The starting design is an antibody Fv directed at the probable transcriptional regulatory protein silR from Pseudomonadota, possibly a single domain of it. It has no reliably modelled position on the target. All structures and binding outcomes here are computed estimates, and none has been measured.

Target: MKTLTSGEIAKYCDVNLRTVIRWIDSGRLKGYKLPGGGNNRVKEEDFLAFLQDNELPIPADFQSKETRVLIVDDELQVAKAISRVTTRAGFKSVIATDPFMAGALLTSFKPQLMTLDLSMPGVNGYDIVKFARHDYDDKSLKILIISALGEEQRQQALDLGADMSLPKPFSNKELLNTIESLLVK

Starting design: VH: EVQLVQSGAEVKKPGDSLKISCKGSGYNFINHWIGWVRQKPGKGLEWMGIINPYKGSTRYSPSSLGQVSISVDKSISTAYLQWSSLKASDTAMYYCARNKHPGFLGGGDGGFGYWGQGTLVTVSS VL: QSVLTQPPSVSAAPGQKVTISCSGSNSNIGKYDVSWYQQLPETAPKLLIYENDLRASGIPDRFSGSKSGTSATLGITGLQTGDEADYYCGTAESSKSVGVFGTGTKVTVL

Predicted starting complex, target first:
Amino acid sequence: MKTLTSGEIAKYCDVNLRTVIRWIDSGRLKGYKLPGGGNNRVKEEDFLAFLQDNELPIPADFQSKETRVLIVDDELQVAKAISRVTTRAGFKSVIATDPFMAGALLTSFKPQLMTLDLSMPGVNGYDIVKFARHDYDDKSLKILIISALGEEQRQQALDLGADMSLPKPFSNKELLNTIESLLVK
Amino acid sequence: EVQLVQSGAEVKKPGDSLKISCKGSGYNFINHWIGWVRQKPGKGLEWMGIINPYKGSTRYSPSSLGQVSISVDKSISTAYLQWSSLKASDTAMYYCARNKHPGFLGGGDGGFGYWGQGTLVTVSS
Amino acid sequence: QSVLTQPPSVSAAPGQKVTISCSGSNSNIGKYDVSWYQQLPETAPKLLIYENDLRASGIPDRFSGSKSGTSATLGITGLQTGDEADYYCGTAESSKSVGVFGTGTKVTVL
């Protein structure tokens, strides 16, 4: 079982060590003392729960090194640009340029995140969102809409169950920040 | 270094809509809540509301609830304060401010550590 | 609606000490930490004190904060002409998601 010191938590949260000690003393952050030691310890799972309870993102050090991203976009150059960002961030990524490949990869690759273009030719991107939420059995899948369509169309995908949207064009920084916020739940 | 840069001064009439902005830089935008603080001419600071850029969660003071809308665009690290119909009583300096600590740790834990330069909104009949 | 009450003004000669009170209730100061802000003329507020008594970065040690029960106090020793400003306390209200500021205190250096 992996544990963190108050000092490590202070560094992750960018706060004074005293602040972390006060979180533990008040019960806002669950901690304990080692036998014979005066130092506080916090179980990794309790720290991650604290981050979620306070709507904080999960630091990269605690994200799975095998976190899998499915990139669905018929424009191969756009899909490759997204893949470079996700690969640089330490994720495993695969590209699907059509909906049948996307459907197959949802079941075989079992991603934690799918990026989805709404404007693929001959395909209703909203149907892919519906499939992911109704027929695919992993409700924890995060769906990021990446589309040149207007805000109303992106909002419709959110109403159907997508988690966030990002308009095209986007910077690498904007994409990475959005992905990281999604993957920490 | 952390910076909050606000949009420029506005001169409006009652009934106009308005959306003012606050762009954050020098930190990971989604890590910290952004708040809005109003200061009417010759008056003190008034806490209006706060938003979590990570999840989009908002909280409003009783006097601000239903009167303004707080939003973010994470893709450009920008928070917004928006009115659908301004009143003369909305004439004030508006500050955005970032919590000192990450996440929502309450107005008491770290307070507002960083402030924008302010946006003067003048609403004249 | 909760109000954090501060004296409207305080004044002292250079080098003297002033204290500024911030009176609240069990639903705010009694439950949550207090922060203090300085607002120099024609400028945005600046954080002075957070977590009741911790100085923000770059704040000289002649500024101090304390909290007792439902009240908080800002102390300024060695008063200087550059300290002439408005000072506000701030804290959370019974809902952790809602903040409140004090009524403000003008410090005048005589």

Binder residues carry H: for the heavy chain or L: for the light chain, and target residues have no prefix. Numbering is sequential along each chain and follows no antibody scheme.

The H:H32R mutant, in CDR-H1, should bind the target more tightly than the starting design. A defined pose emerges, with H:R32 hydrogen-bonding to the backbone of C13 and D14, where a helix gives way to a loop. Arginine reaches further than histidine and is rich in hydrogen-bond donors, which probably lets it anchor on backbone carbonyls there. This mutant becomes the running best.

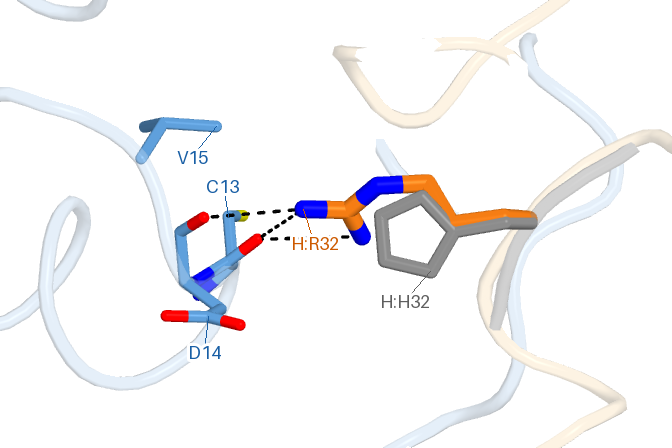
H:H32R near C13, D14 and V15, with the old binder laid onto the new pose, the old side chain gray, the new one orange and target residues blue. Here and below, any dashes link polar atoms that lie close in one sampled model; the text counts only contacts that most of the models share.

Binding-wise, H:I30R+H:Y54D+H:P102L is predicted to be severely impaired. In the running best, H:I30 rests on P57, H:Y54 on E55, L56 and P57, and H:P102 on V15, W23 and L56. The mutant has no dependable pose. Placing charges against this largely nonpolar surface may be costly, as may losing the proline, but the effects cannot be separated.

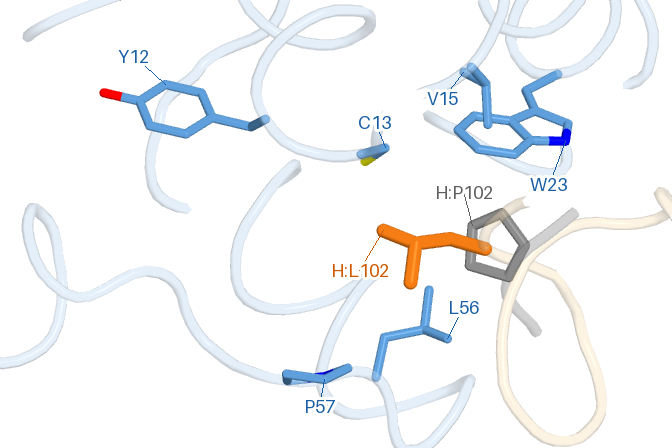
H:P102L with the target around V15, W23 and L56.

Introduced alone, H:P102Y is an expected setback for binding. The proline's contacts with V15, W23 and L56 give way to an uncertain placement of the whole binder. Tyrosine can pack on nonpolar groups too, so the likely trouble is its bulk, or the loss of the backbone restraint that proline gives CDR-H3.

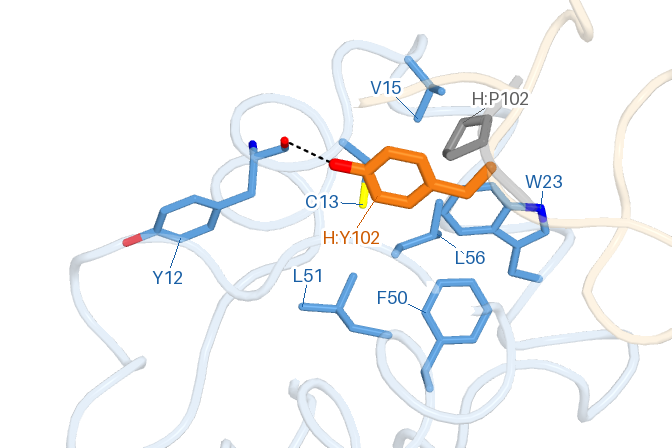
H:P102Y with nearby V15, W23, F50 and L56.

The H:R32H+H:G108L mutant should bind less tightly than the running best. It removes the arginine that bonds to C13 and D14 and enlarges a CDR-H3 glycine that only grazes R28. The pose becomes uncertain, as it is in the starting design with H:H32. The reversion could be enough to explain this, leaving the leucine's effect unknown.

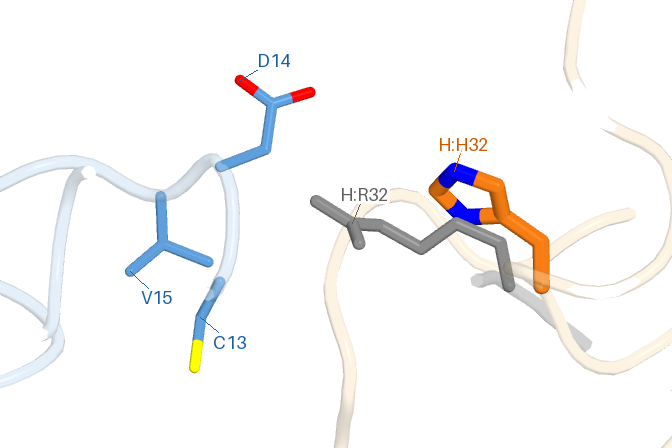
H:R32H beside C13, D14 and V15.

Binding-wise, H:P102R is predicted to be heavily impaired. Again no trustworthy pose remains once the proline leaves V15, W23 and L56. Leucine, tyrosine and arginine all appear in mutants that fare worse, suggesting that this spot suits a compact, rigid residue. A charge among nonpolar side chains probably adds to the cost.

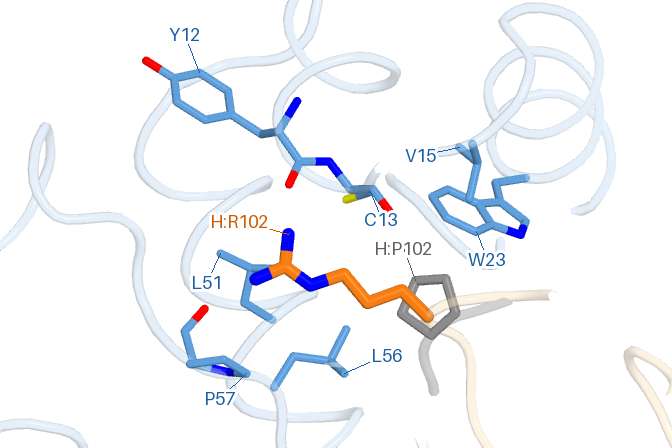
H:P102R near V15, W23 and L56, with the mutant laid onto the earlier design's pose.

Introduced into CDR-H3, H:H101N is a predicted improvement for binding. The histidine lies against V15 and T19, while the smaller asparagine touches only V15. L:E51 meanwhile shifts its packing from R22 to T19. Removing the ring may let the light chain settle against this helix, though the contacts alone do not establish why the exchange helps. H:N101 joins H:R32 in the running best.

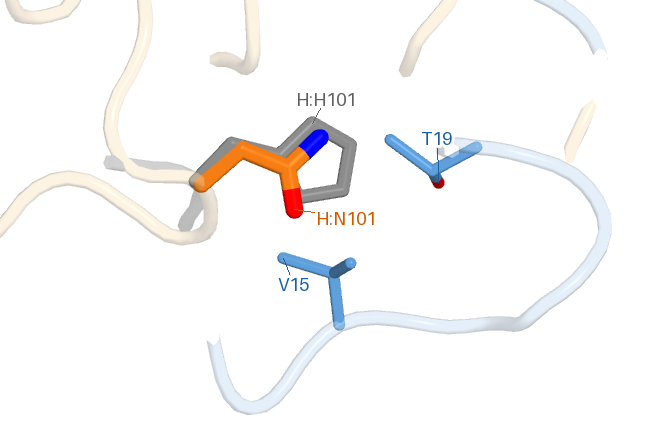
H:H101N beside V15 and T19.

The H:N52R mutant, in CDR-H2, should bind less tightly than the running best. H:N52 hydrogen-bonds to the backbone of E55, and arginine trades that bond for packing and a salt bridge with the same residue. H:N101 also gains contact with T19, and L:E51 moves its packing from T19 back to R22. The charge pair apparently does not make up for the short asparagine's fit.

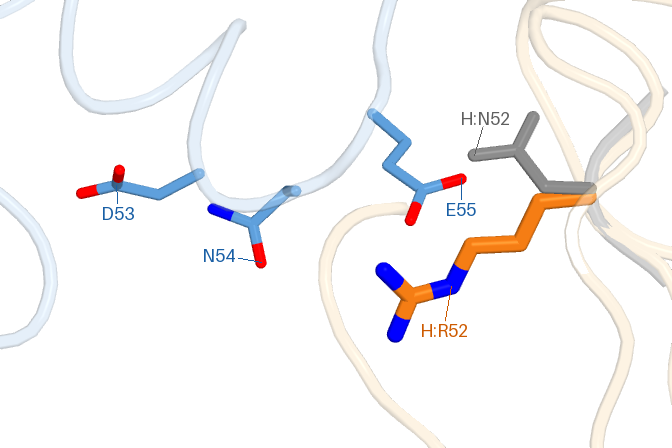
H:N52R near D53, N54 and E55, with the old binder laid onto the new pose.

Binding-wise, H:R32L+H:Y54M+L:L54I is expected to be much impaired. The running best uses these positions to bond to C13 and D14, to cover E55 through P57, and to pack on R18, respectively. The mutant cannot be placed with confidence. Leucine has no side-chain donors to replace those of H:R32, a plausible cause, although the other substitutions may contribute.

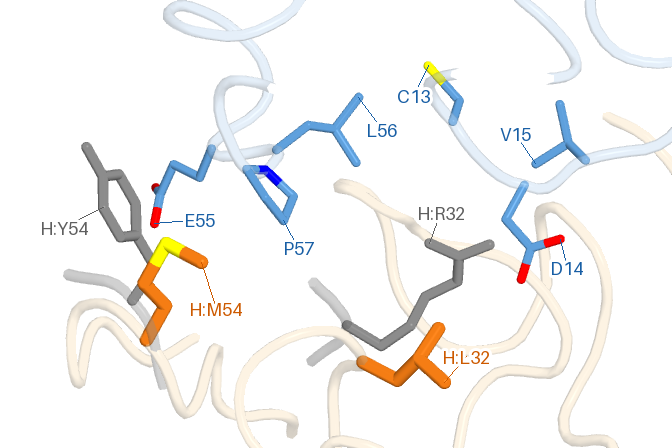
H:Y54M and H:R32L with C13, D14, V15, E55, L56 and P57.

Introduced into this binder, H:F104K is predicted to be neutral for binding. The phenylalanine just brushes N54, and the lysine just brushes R28. Neither is much engaged in this pose, which probably explains why such different side chains fare alike. The running best keeps H:F104.

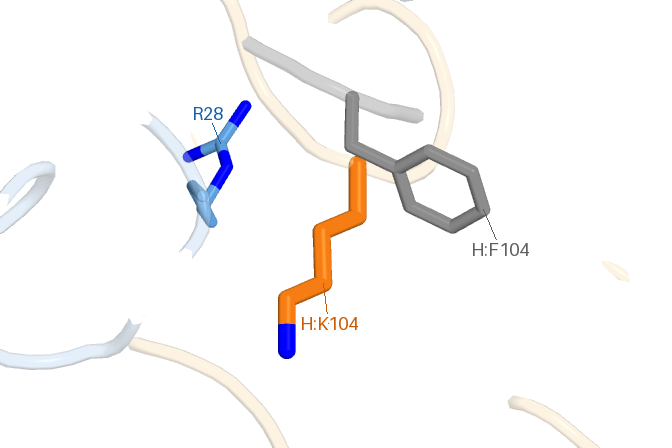
H:F104K near R28, with the old binder laid onto the new pose.

The H:I30V+H:Y54H+H:G106D mutant should bind more tightly than the running best. H:G106 has no steady contact, whereas H:D106 forms a salt bridge with R28 and hydrogen-bonds to it through its own backbone. The other substitutions trim the interface: valine hardly reaches P57, and histidine keeps L56 and P57 but lets go of E55. The new charge pair is the most evident gain, though it is not tested alone. All three substitutions are carried forward.

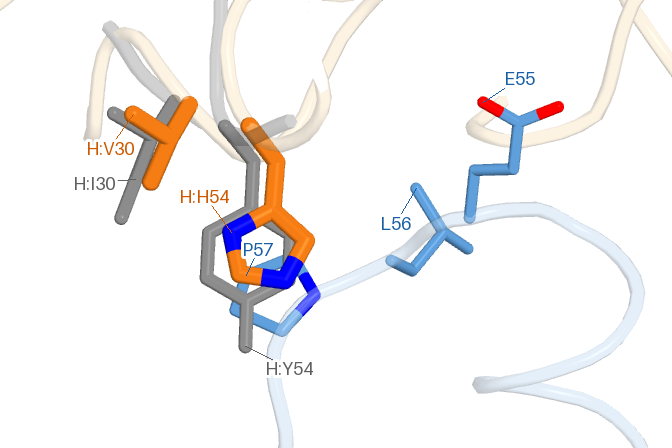
H:Y54H and H:I30V beside E55, L56 and P57.

Binding-wise, H:V30I+H:L105R is predicted to be improved. Isoleucine restores the packing on P57. Where H:L105 makes no lasting contact, H:R105 lies along D53 and E55, hydrogen-bonds to the D53 backbone and forms a salt bridge with E55, while its own backbone bonds to N54. A long, positive side chain suits this acidic helix end, but either substitution could contribute to the gain. Both enter the running best.

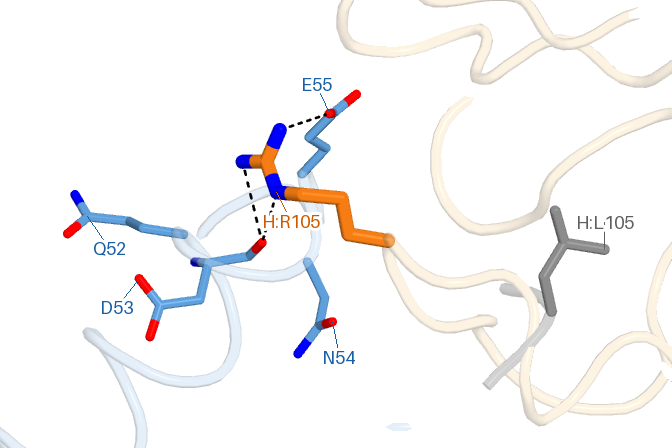
H:L105R along Q52, D53, N54 and E55, with the old binder laid onto the new pose.

Introduced together, H:H54Y+H:N99L is expected to be a neutral change for binding. H:H54 by now packs on V184 as well as L56 and P57, and tyrosine keeps these and adds E55. Position H:99 has no steady target contact as either residue. Either ring seems able to cover the patch, and the extra reach brings no evident benefit. The running best is unchanged.

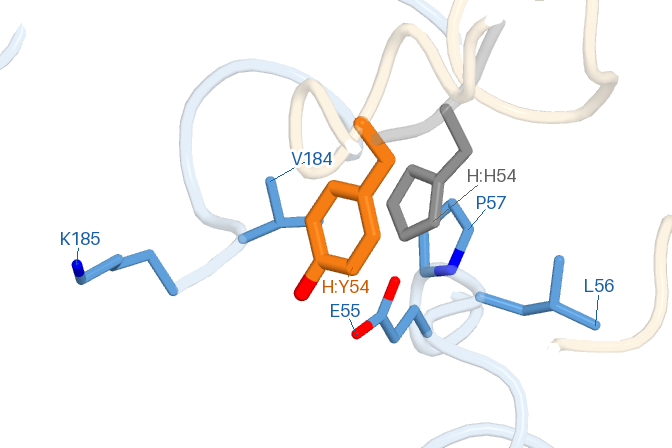
H:H54Y with E55, L56, P57 and V184.

The H:N52S+H:F104H mutant should bind less tightly than the running best. Serine keeps the bond to the E55 backbone and adds packing and hydrogen bonding with that residue. H:W33 gains contacts with N54 and E55, and H:H54 with E55. However, H:F104 now sits against W23, R28, F50 and N54, and histidine gives up that packing for a backbone hydrogen bond to N54. The H:D106 salt bridge to R28 and the L:L54 contact with N16 also disappear. Added polar contacts seem a poor trade for these losses, though neither substitution is isolated.

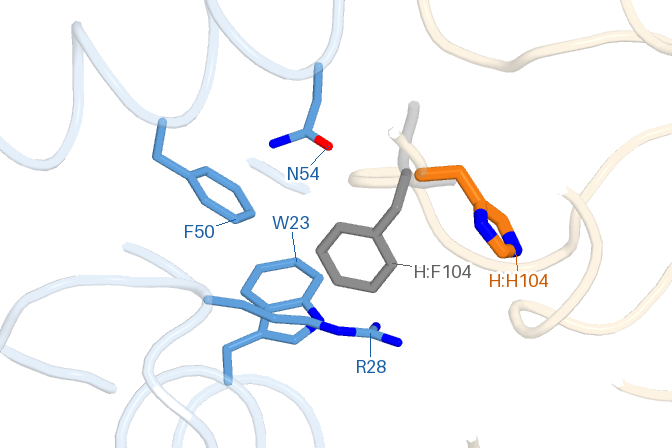
H:F104H with W23, R28, F50 and N54.

Binding-wise, H:N52Y is predicted to be greatly impaired. Tyrosine still hydrogen-bonds to the E55 backbone and also packs on E55. Elsewhere, H:H54 loses L56, H:S57 loses its hydrogen bond to E55, and H:P102 loses W23. The ring probably pushes neighbouring parts of the interface apart. With the arginine and serine mutants, this suggests that asparagine's size and geometry matter more than simply touching E55.

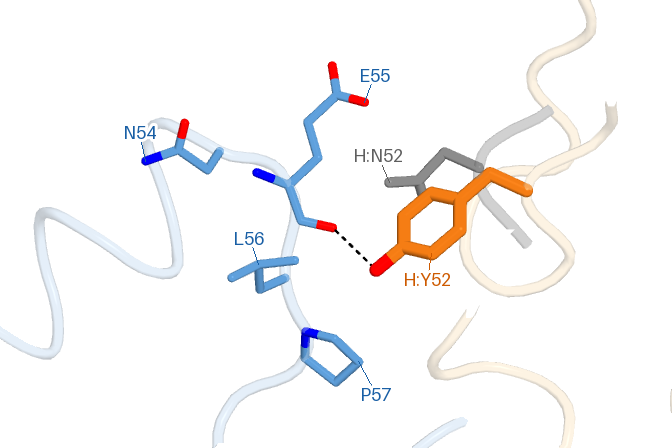
H:N52Y beside N54, E55, L56 and P57.

Introduced into CDR-H2, H:P53A+H:H54Y is a predicted setback for binding. Neither proline nor alanine at H:53 steadily touches the target, tyrosine covers L56, P57 and V184 as histidine does, and H:D109 gains a salt bridge with R28. These contacts do not explain the decline. Since H:Y54 is tolerated alongside H:L99, the lost proline may be responsible, perhaps through a change in loop shape.

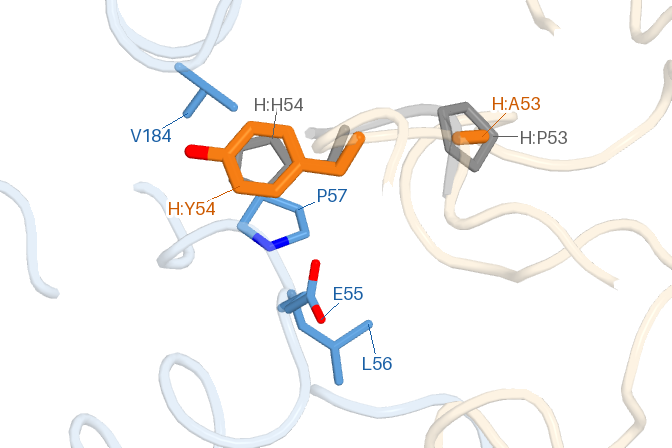
H:H54Y and H:P53A with E55, L56, P57 and V184.

The H:R32G mutant should bind far less tightly than the running best. Glycine has no side chain to reach the backbone of C13 and D14, and the pose is no longer well defined. This single substitution shows that the modelled interface still depends on H:R32, even with the contacts added in CDR-H3.

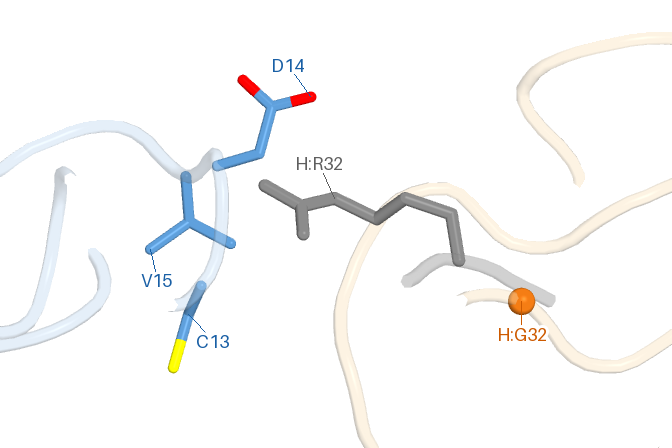
H:R32G beside C13, D14 and V15.

Binding-wise, H:H54Y+H:N99L+L:S94D is predicted to be essentially unchanged. Tyrosine again adds E55 to the packing on L56, P57 and V184. Neither H:99 nor L:94, in CDR-L3, holds a target contact before or after. The outcome matches that of H:H54Y+H:N99L, so the added aspartate appears to matter little, and the running best stands.

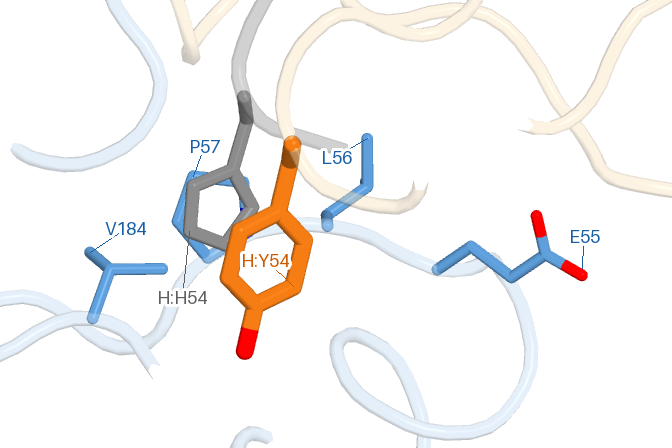
H:H54Y against E55, L56, P57 and V184.

The best design overall is the one reached with H:V30I+H:L105R. Relative to the start it carries H:H32R+H:Y54H+H:H101N+H:L105R+H:G106D, with H:I30 back in place. It has a confidently modelled interface and is predicted to bind far better than the starting design.

Final design: VH: EVQLVQSGAEVKKPGDSLKISCKGSGYNFINRWIGWVRQKPGKGLEWMGIINPHKGSTRYSPSSLGQVSISVDKSISTAYLQWSSLKASDTAMYYCARNKNPGFRDGGDGGFGYWGQGTLVTVSS VL: QSVLTQPPSVSAAPGQKVTISCSGSNSNIGKYDVSWYQQLPETAPKLLIYENDLRASGIPDRFSGSKSGTSATLGITGLQTGDEADYYCGTAESSKSVGVFGTGTKVTVL

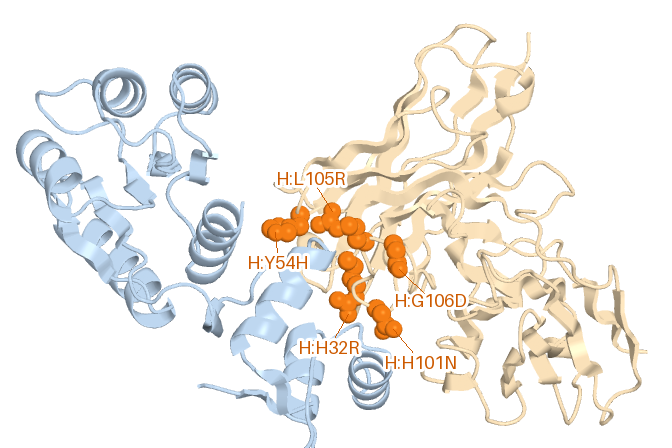
The whole final complex, with the target pale blue, the binder pale orange and the side chains that differ from the start as orange spheres.

Against this target, the predictions favor a nonpolar centre held by well-placed polar contacts. The clearest needs are arginine at H:32 for the backbone of C13 and D14, a compact proline at H:102 against V15, W23 and L56, and asparagine at H:52 for the backbone of E55. Asparagine is also preferred to histidine at H:101, beside V15. Nonpolar cover comes from H:I30 on P57, a histidine or tyrosine ring at H:54 on L56, P57 and V184, and H:F104 against W23 and F50, although that phenylalanine is replaceable in the earlier pose.

Around this centre, the predictions favor complementary charges: H:R105 at D53 and E55, and H:D106 at R28, each supported only in combination with other substitutions. The light chain meets the basic helix with acids, L:D33 at R22, L:D53 at R18 and L:E51 at both, though these are never varied. The changes to avoid are removing H:R32, putting large side chains at H:52 or H:102, and probably replacing H:P53 or adding charge against L56 and P57. A new salt bridge or hydrogen bond is unlikely to help if it disturbs the fit already there.